# Reshaping a minibinder against a lipocalin-like protein

The target was a lipocalin-like domain-containing protein from Chitinophagaceae, and the binder a miniprotein of 64 residues.

Target sequence: MKRTASLRYSLIGLTAMTLVFSCTKDKDDLKKPADRILGVWNIVKETEVTYNKTTGAYKDSSSVDIPQGLFTIDFRSNGNVYTRISENGQIALDTFRYELENESLLLIDGDEYIINKFTNDHLITTDYYDDNTSNVKHTLEFKK

Starting binder: ERESISFLRRMRRLARQPPLGVRQLSDHLAIVDSEYEGRRYRYLAIIDPATRRIVGVASRAREI

Here is the predicted structure of the unmutated complex.
């Protein structure tokens, strides 16, 4: 199949405009992913959307805003993540292994968290799990 | 070897069971007793203060 000469010029023009927007946003402001994830993040919102396991129909949704400082997660360069939950003198601490696959996927304790947004100070992930009757879409929002 | 479910996923399934008991500690935290697969567990849960629903697990569950 042969292309006409006008298609080459049109493609070049569109490509140039697209590259300008993409390059400016992605490269100028962001640390590399492995450096960007490091440090203490506040988990500030947790959302669940529940679907009927058999039909796929929407069942329910819930969401909670979590006060800053209540739920923190500290990603360290040793490959461990340290969770801290604290309110009104109650403290729970835990440690898990994590792996970061570029900007696409975060693994914590072997569970897959799909990365929807990942800037130097804002991270949004989605993961999926189920129970006997439901499939659940679970979303976490992290802020530094 | 045998198939396993991660610790975090097991905790989320446990938290969806009807609780045997709930003791609220603060606006967003409660101690919860639940039963899963015939065994009883105690864990710290994150609670939505408006609805009192369990929205997350805050600690490892301990069998009781």
């Amino acid at each position: 199949m042969k292309r006409t000469a006008s298609l080459r010029y049109s493609l070049i023009g569109l490509t140039a405009m697209t590259l300008v927007f993409s390059c400016t946003k992605d490269k100028d402001d962001l640390k590399k992913p492995a450096d960007r994830i490091l440090g203490v993040w506040n988990i500030v919102k947790e959302t669940e959307v529940t679907y009927n396991k058999t039909t796929g129909a929407y069942k329910d949704s819930s969401s909670v805003d979590i006060p800053q400082g209540l739920f923190t997660i500290d990603f360290r360069s040793n490959g461990n993540v340290y969770t801290r939950i604290s309110e009104n003198g109650q403290i729970a601490l835990d440690t898990f292994r994590y792996e970061l696959e570029n900007e696409s996927l975060l693994l914590i304790d072997g569970d897959e968290y799909i990365i929807n947004k990942f800037t130097n100070d804002h991270l949004i992930t989605t993961d999926y799990y189920d129970d006997n009757t439901s499939n659940v879409k679970h979303t976490l929002e992290f802020k530094k | 070897e045998r198939e396993s479910i991660s610790f975090l996923r097991r905790m989320r399934r446990l938290a969806r069971q009807p609780p045997l008991g709930v003791r609220q500690l603060s606006d967003h935290l409660a101690i919860v007793d639940s039963e899963y697969e015939g065994r009883r567990y105690r864990y710290l849960a994150i609670i939505d203060p408006a609805t009192r629903r369990i929205v997350g697990v805050a600690s490892r569950a301990r069998e009781i």

The site lay mainly on the target's β-strands and took in some loops. It mixed acidic residues, including E46, E48, E87, D111 and D130, with nonpolar and aromatic ones such as V64, F71, I85 and Y129. All structures and binding effects described here came from computational prediction, not experiment.

Every change was made in the binder, and each mutant was compared with the parent sequence, meaning the best design up to that point.

## L8→E, R13→I, R16→L and L44→V

This mutant's predicted affinity for the target decreased. No reliable pose emerged. In the parent's first helix, L8 had rested on target F96 and D109, while R13 had paired with target D130, and R16 with E48 and D131. L44, in the third strand, had only grazed target A92. Removing positive charge and adding a carboxylate probably suited this acidic surface poorly, though no single change could be blamed.

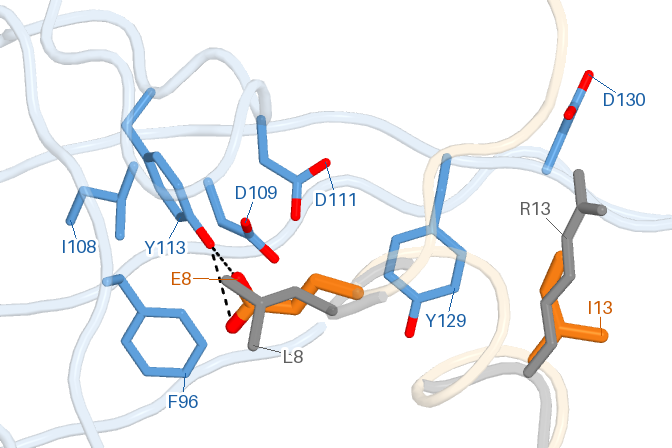
L8→E and R13→I near target F96, D109 and D130, with old side chains gray, new ones orange and target residues blue. Only one of the repeated predictions is pictured each time, with dashes for its possible hydrogen bonds; some don't hold up in repeat predictions, and the text doesn't count them.

## L25→E, L29→M, R53→L and R60→F

The thing to know about these changes is that they greatly weakened the predicted interaction. Binder L25 had lain against target Q90, and L29 against I85 and E87. The loop arginines R53 and R60 had formed salt bridges with target D60 and D94, which nonpolar replacements could not do. The model could not place this mutant with confidence, and the individual effects remained unresolved.

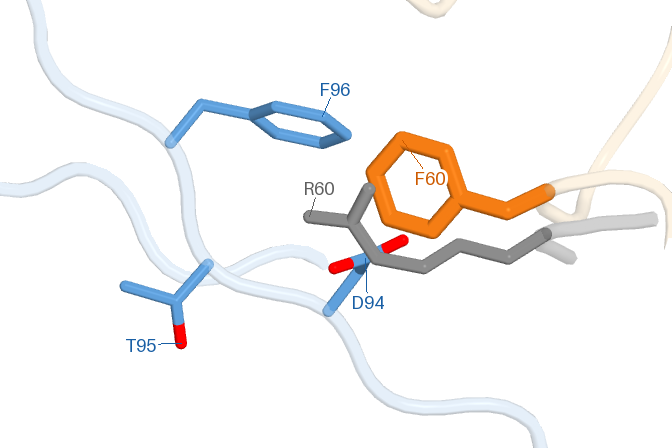
R60→F overlaid on the parent's pose, beside target D94, T95 and F96.

## H28→K

With H28→K, the binder was predicted to bind far more weakly than the parent sequence. The loop histidine had nestled against target P67, L70 and E87, hydrogen-bonding to E87 through both side chain and backbone. Lysine might seem a natural partner for glutamate, yet it yielded no dependable pose. The compact ring's shape and bonding geometry apparently mattered more than positive charge.

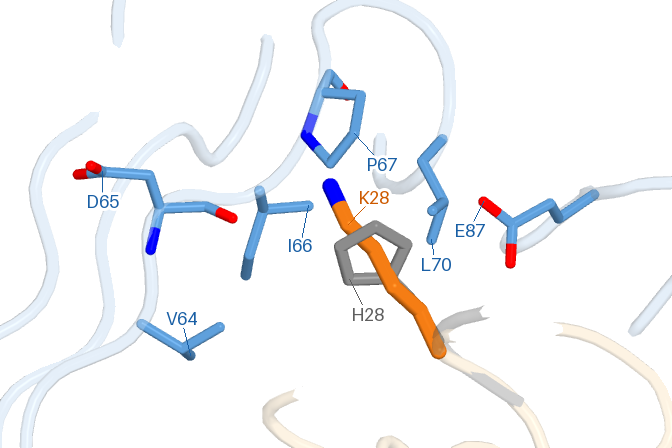
H28→K overlaid on the parent's pose, among target P67, L70 and E87.

## V55→L

What V55→L produced was essentially unaltered predicted binding. Leucine at this loop position leaned on target V64 just as valine had, and elsewhere binder S6 came to touch target D109. The extra nonpolar bulk found no new partner, and the parent was retained.

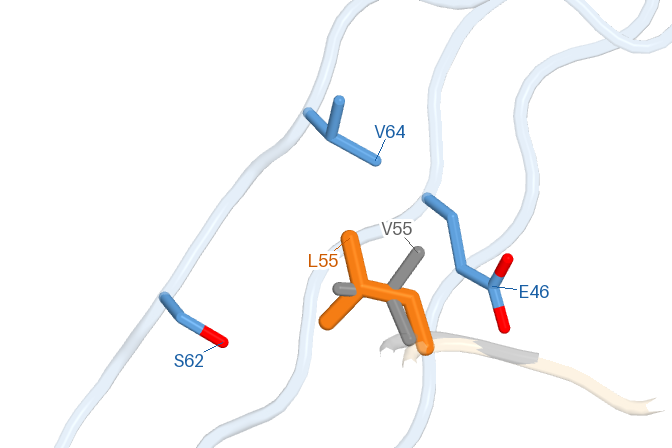
V55→L beside target E46, S62 and V64.

## I46→D

I46→D severely weakened binding in the model. This third-strand isoleucine had packed against target F71, and the mutant had no trustworthy pose. Burying a carboxylate against an aromatic ring would cost hydration without supplying an opposite charge, a likely reason for the loss.

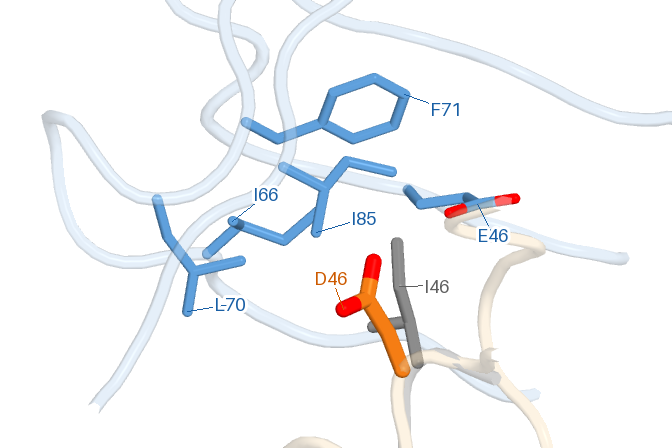
I46→D overlaid on the parent's pose, facing target I66, L70, F71 and I85.

## R12→Y, L25→T, L29→H and P49→V

Against the parent sequence, this mutant was predicted to be much weaker. Helical R12 had hydrogen-bonded to target Y113, paired with D127 and lain against Y129 and H138. Binder L25 and L29 had covered target Q90, I85 and E87, whereas P49 had no persistent partner. The helix and a nonpolar patch were altered together, and with no credible pose their contributions could not be separated.

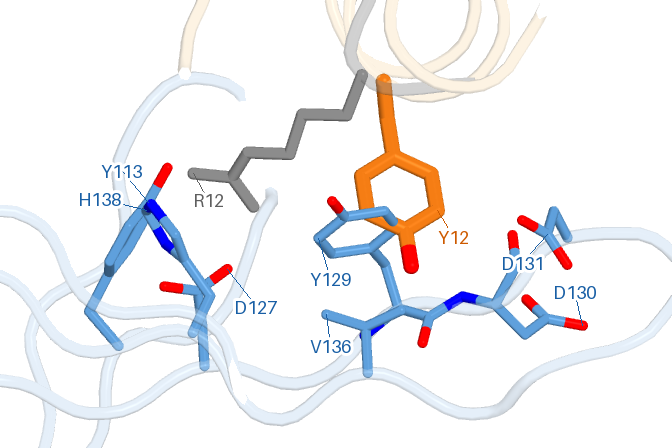
R12→Y overlaid on the parent's pose, near target Y113, D127, Y129 and H138.

## L8→S

The L8→S mutant's predicted affinity increased. Serine gave up leucine's packing on target F96 and D109 and only brushed D111. The gains appeared elsewhere: binder F7 reached target I108 and Y113, and binder R53 hydrogen-bonded to target S62. A smaller side chain may have let the start of the helix settle more favorably. This mutant became the parent sequence.

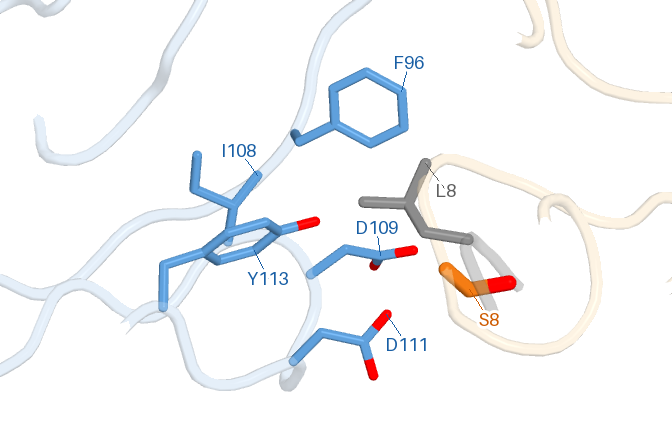
L8→S near target F96, D109 and D111.

## F7→M

The notable thing about F7→M is that it left the predicted interaction about where it was. Phenylalanine, just before the helix, had packed on target F96, I108 and Y113. Methionine instead made a backbone hydrogen bond to Y113, and binder S26 lost touch with target N88. The aromatic packing seemed dispensable, but the change was not adopted.

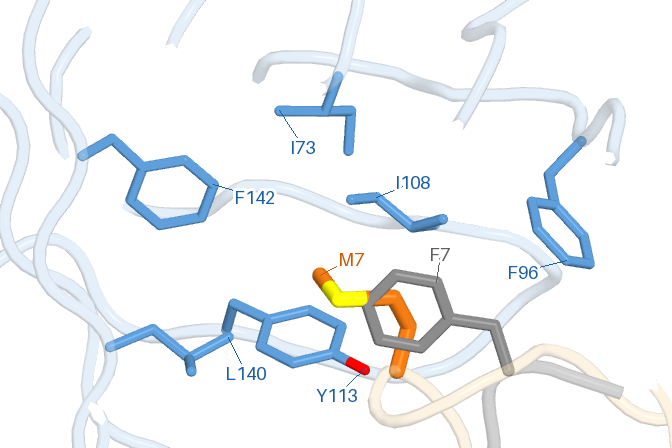
F7→M near target F96, I108 and Y113.

## R13→D

With R13→D, the binder was expected to bind more weakly than the parent sequence. Arginine had reached from the helix to both the carboxylate and the backbone of target D130. Aspartate held no lasting contact, and binder V55 also slipped off target E46. A short, negative side chain facing D130 plausibly turned attraction into repulsion.

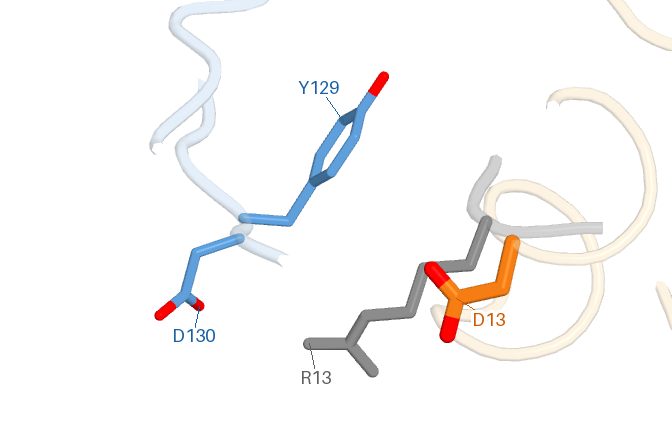
R13→D beside target Y129 and D130.

## R13→E, L29→M, D48→H and R60→E

Together these changes produced weaker predicted binding. The new glutamates lost the arginines' salt bridges to target D130 and D94. Binder M29 still covered target I85 and E87, while H48 traded packing on target V64 for a hydrogen bond to the S63 backbone. The pose shifted, drawing binder R12 off target Y129 and S26 off E87 and N88. The charge reversals were the likeliest cause, in keeping with R13→D.

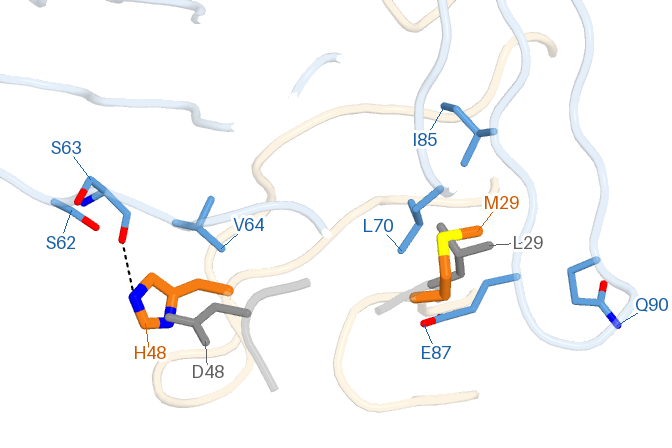
L29→M and D48→H near target S63, V64, I85 and E87.

## S8→N, I46→Y, R53→Y and R60→N

This combination sharply weakened computed binding. No convincing pose remained. In the parent, S8 had skimmed target D111, I46 had packed on F71, R53 had bonded to S62, and R60 had paired with D94. Tyrosine may have been too bulky at position 46, but that change was not tested alone.

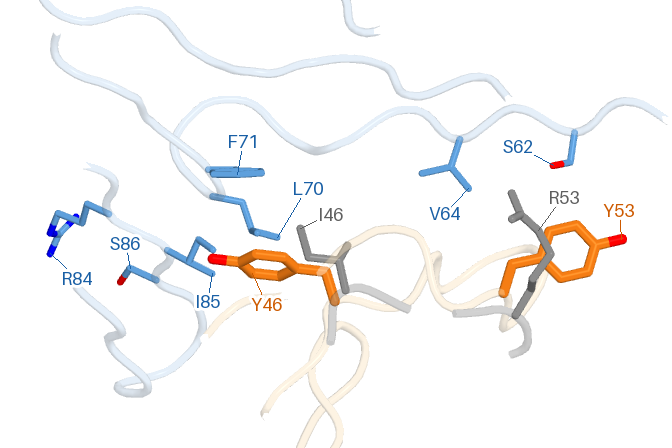
R53→Y and I46→Y overlaid on the parent's pose, near target S62, V64, F71 and I85.

## R12→N

R12→N came out equivalent to the parent sequence in predicted binding. Asparagine kept the packing on target Y129 but lost arginine's links to Y113, D127 and H138. The contacts did not explain why so much could go at so little cost. The parent kept R12.

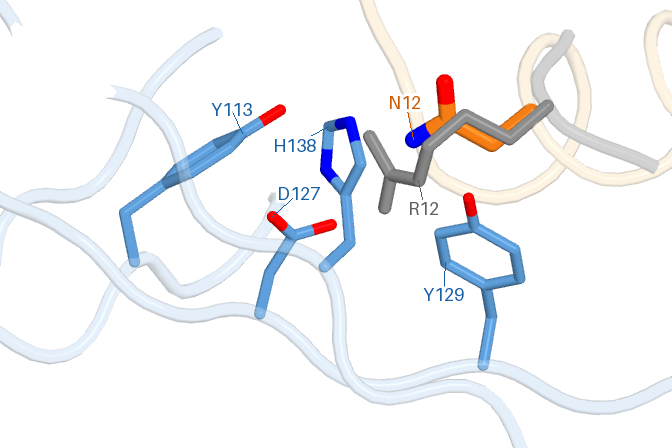
R12→N among target Y113, D127, Y129 and H138.

## R12→E

The R12→E mutant's predicted affinity fell steeply. Its position on the target became uncertain. Since neutral asparagine had been tolerated, losing arginine's bonds was an insufficient explanation. More probably, the new carboxylate was repelled by target D127, arginine's former partner.

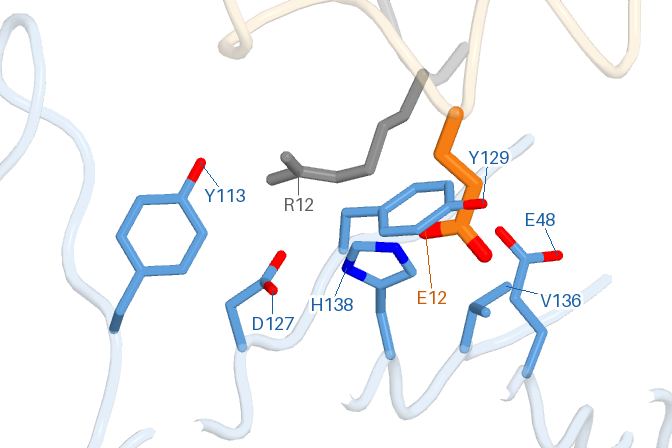
R12→E overlaid on the parent's pose, near target E48, D127 and Y129.

## R13→K, R16→K, D27→M and R60→Y

The point about this set is that it left predicted binding roughly unchanged. Binder K13 preserved the bonds to target D130, and K16 kept E48 and Y129 while losing D131. M27 retained the backbone hydrogen bond to target E87 and removed a like charge beside it. Y60 let go of target D94. Lysine seemed an adequate substitute in the helix, although gains and losses may have cancelled. The parent stood.

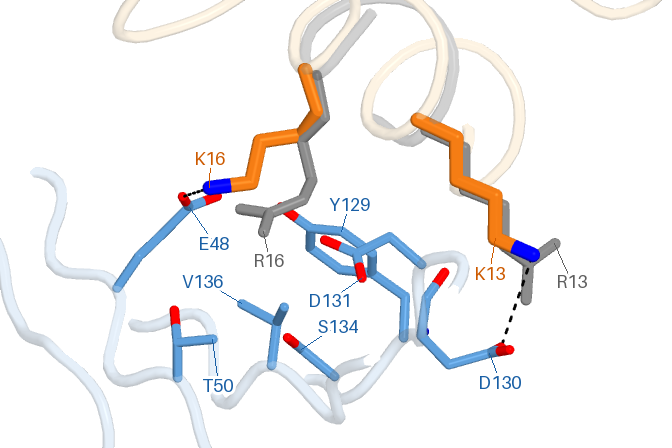
R16→K and R13→K near target E48, Y129, D130 and D131.

## V55→S

With V55→S, the binder was predicted to bind far more strongly than the parent sequence. Valine had pressed against target E46 and V64. Serine still touched V64 but hydrogen-bonded to E46, as did the backbone of neighboring G56. Binder I46 gained target I66 and R13 gained Y129, while A58 left I85. The hydroxyl apparently satisfied a carboxylate that neither valine nor leucine could bond with. The change was carried forward.

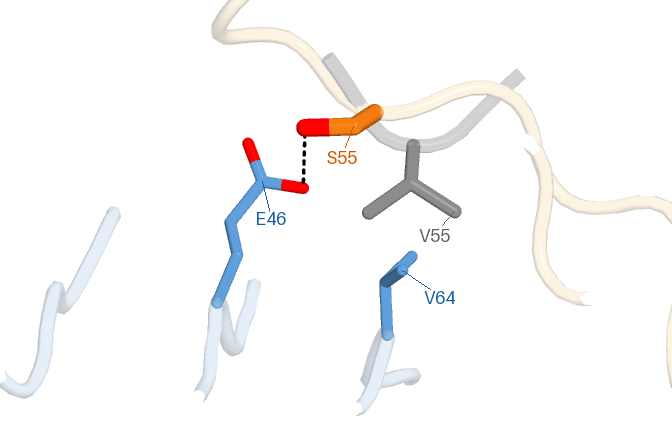
V55→S beside target E46 and V64.

## E3→D, F7→G, R9→K and G56→R

What these changes produced was tighter predicted binding. Binder R56 kept the backbone bond to target E46 and added a salt bridge to E48, with packing on E46, E48 and H138. G7 shed phenylalanine's packing, while adjacent S8 now hydrogen-bonded to target D111. K9 stayed on target Y129 but lost the bonds to D111 and Y128, and position 3 still had no regular partner. Binder R12 also parted from target D111, and R13 from Y129.

The new arginine and the flexibility of glycine were both plausible contributors, but neither was isolated. The whole set entered the parent sequence.

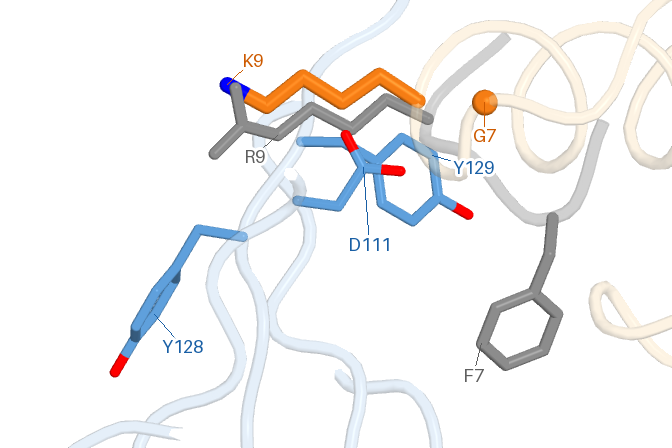
F7→G and R9→K near target D111, Y128 and Y129, with the old binder overlaid on the new pose.

## L44→M, I46→A, S55→E and R56→L

These changes greatly weakened modelled binding. Binder A46 only grazed target L70, where isoleucine had packed against I66, L70, F71 and I85. E55 lost the hydrogen bond to target E46 and touched target M1 instead, and L56 made no stable contact. The pose moved, and new contacts, including firmer packing of binder M44 on target I91 and A92, did not compensate. Stripping a nonpolar anchor along with the partners of E46 and E48 probably explained the decline.

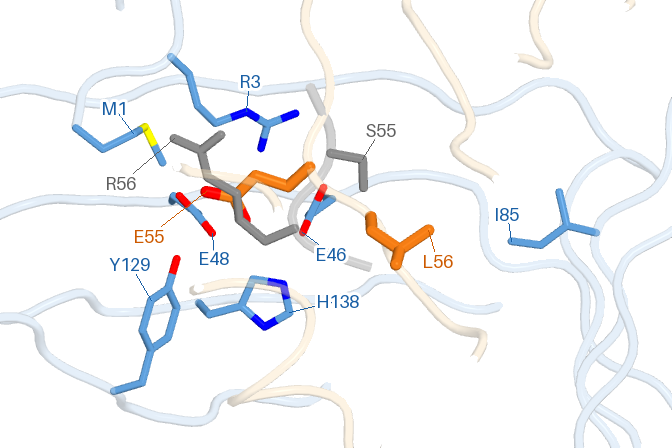
S55→E and R56→L near target M1, E46, E48 and H138.

## What the target favored

The best design carried E3→D, F7→G, L8→S, R9→K, V55→S and G56→R. It was predicted to bind far better than the starting binder, with a confidently modelled interface.

Final binder: ERDSISGSKRMRRLARQPPLGVRQLSDHLAIVDSEYEGRRYRYLAIIDPATRRISRVASRAREI

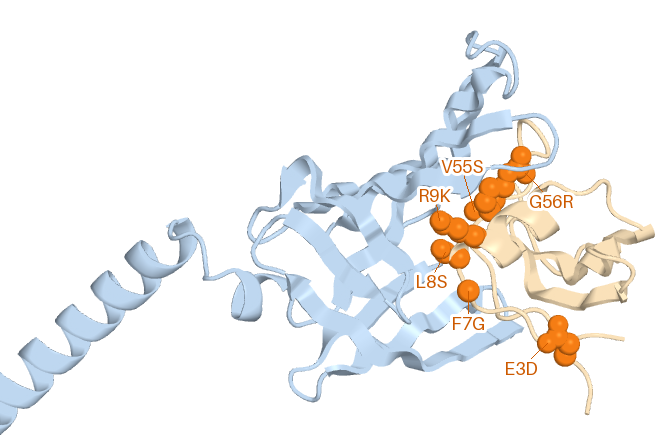
The final complex, with the target pale blue, the binder pale orange and side chains differing from the start as orange spheres.

The predictions favored a small hydroxyl at binder position 55 to bond with target E46, and serine over leucine at position 8, near D111. They favored histidine at 28, against target P67, L70 and E87, and nonpolar isoleucine at 46, against the patch around F71. Basic residues at 13 and 16 matched target D130 and E48. Arginine at 56 also paired with E48, though its support came only from combined changes. Position 12 accepted arginine or asparagine, and position 7 did not need an aromatic ring.

The changes to avoid were acidic side chains at 12, 13 and 46, and lysine at 28. Despite the site's many carboxylates, the modelled interface rewarded positive charge only where the side chain also fitted its surroundings.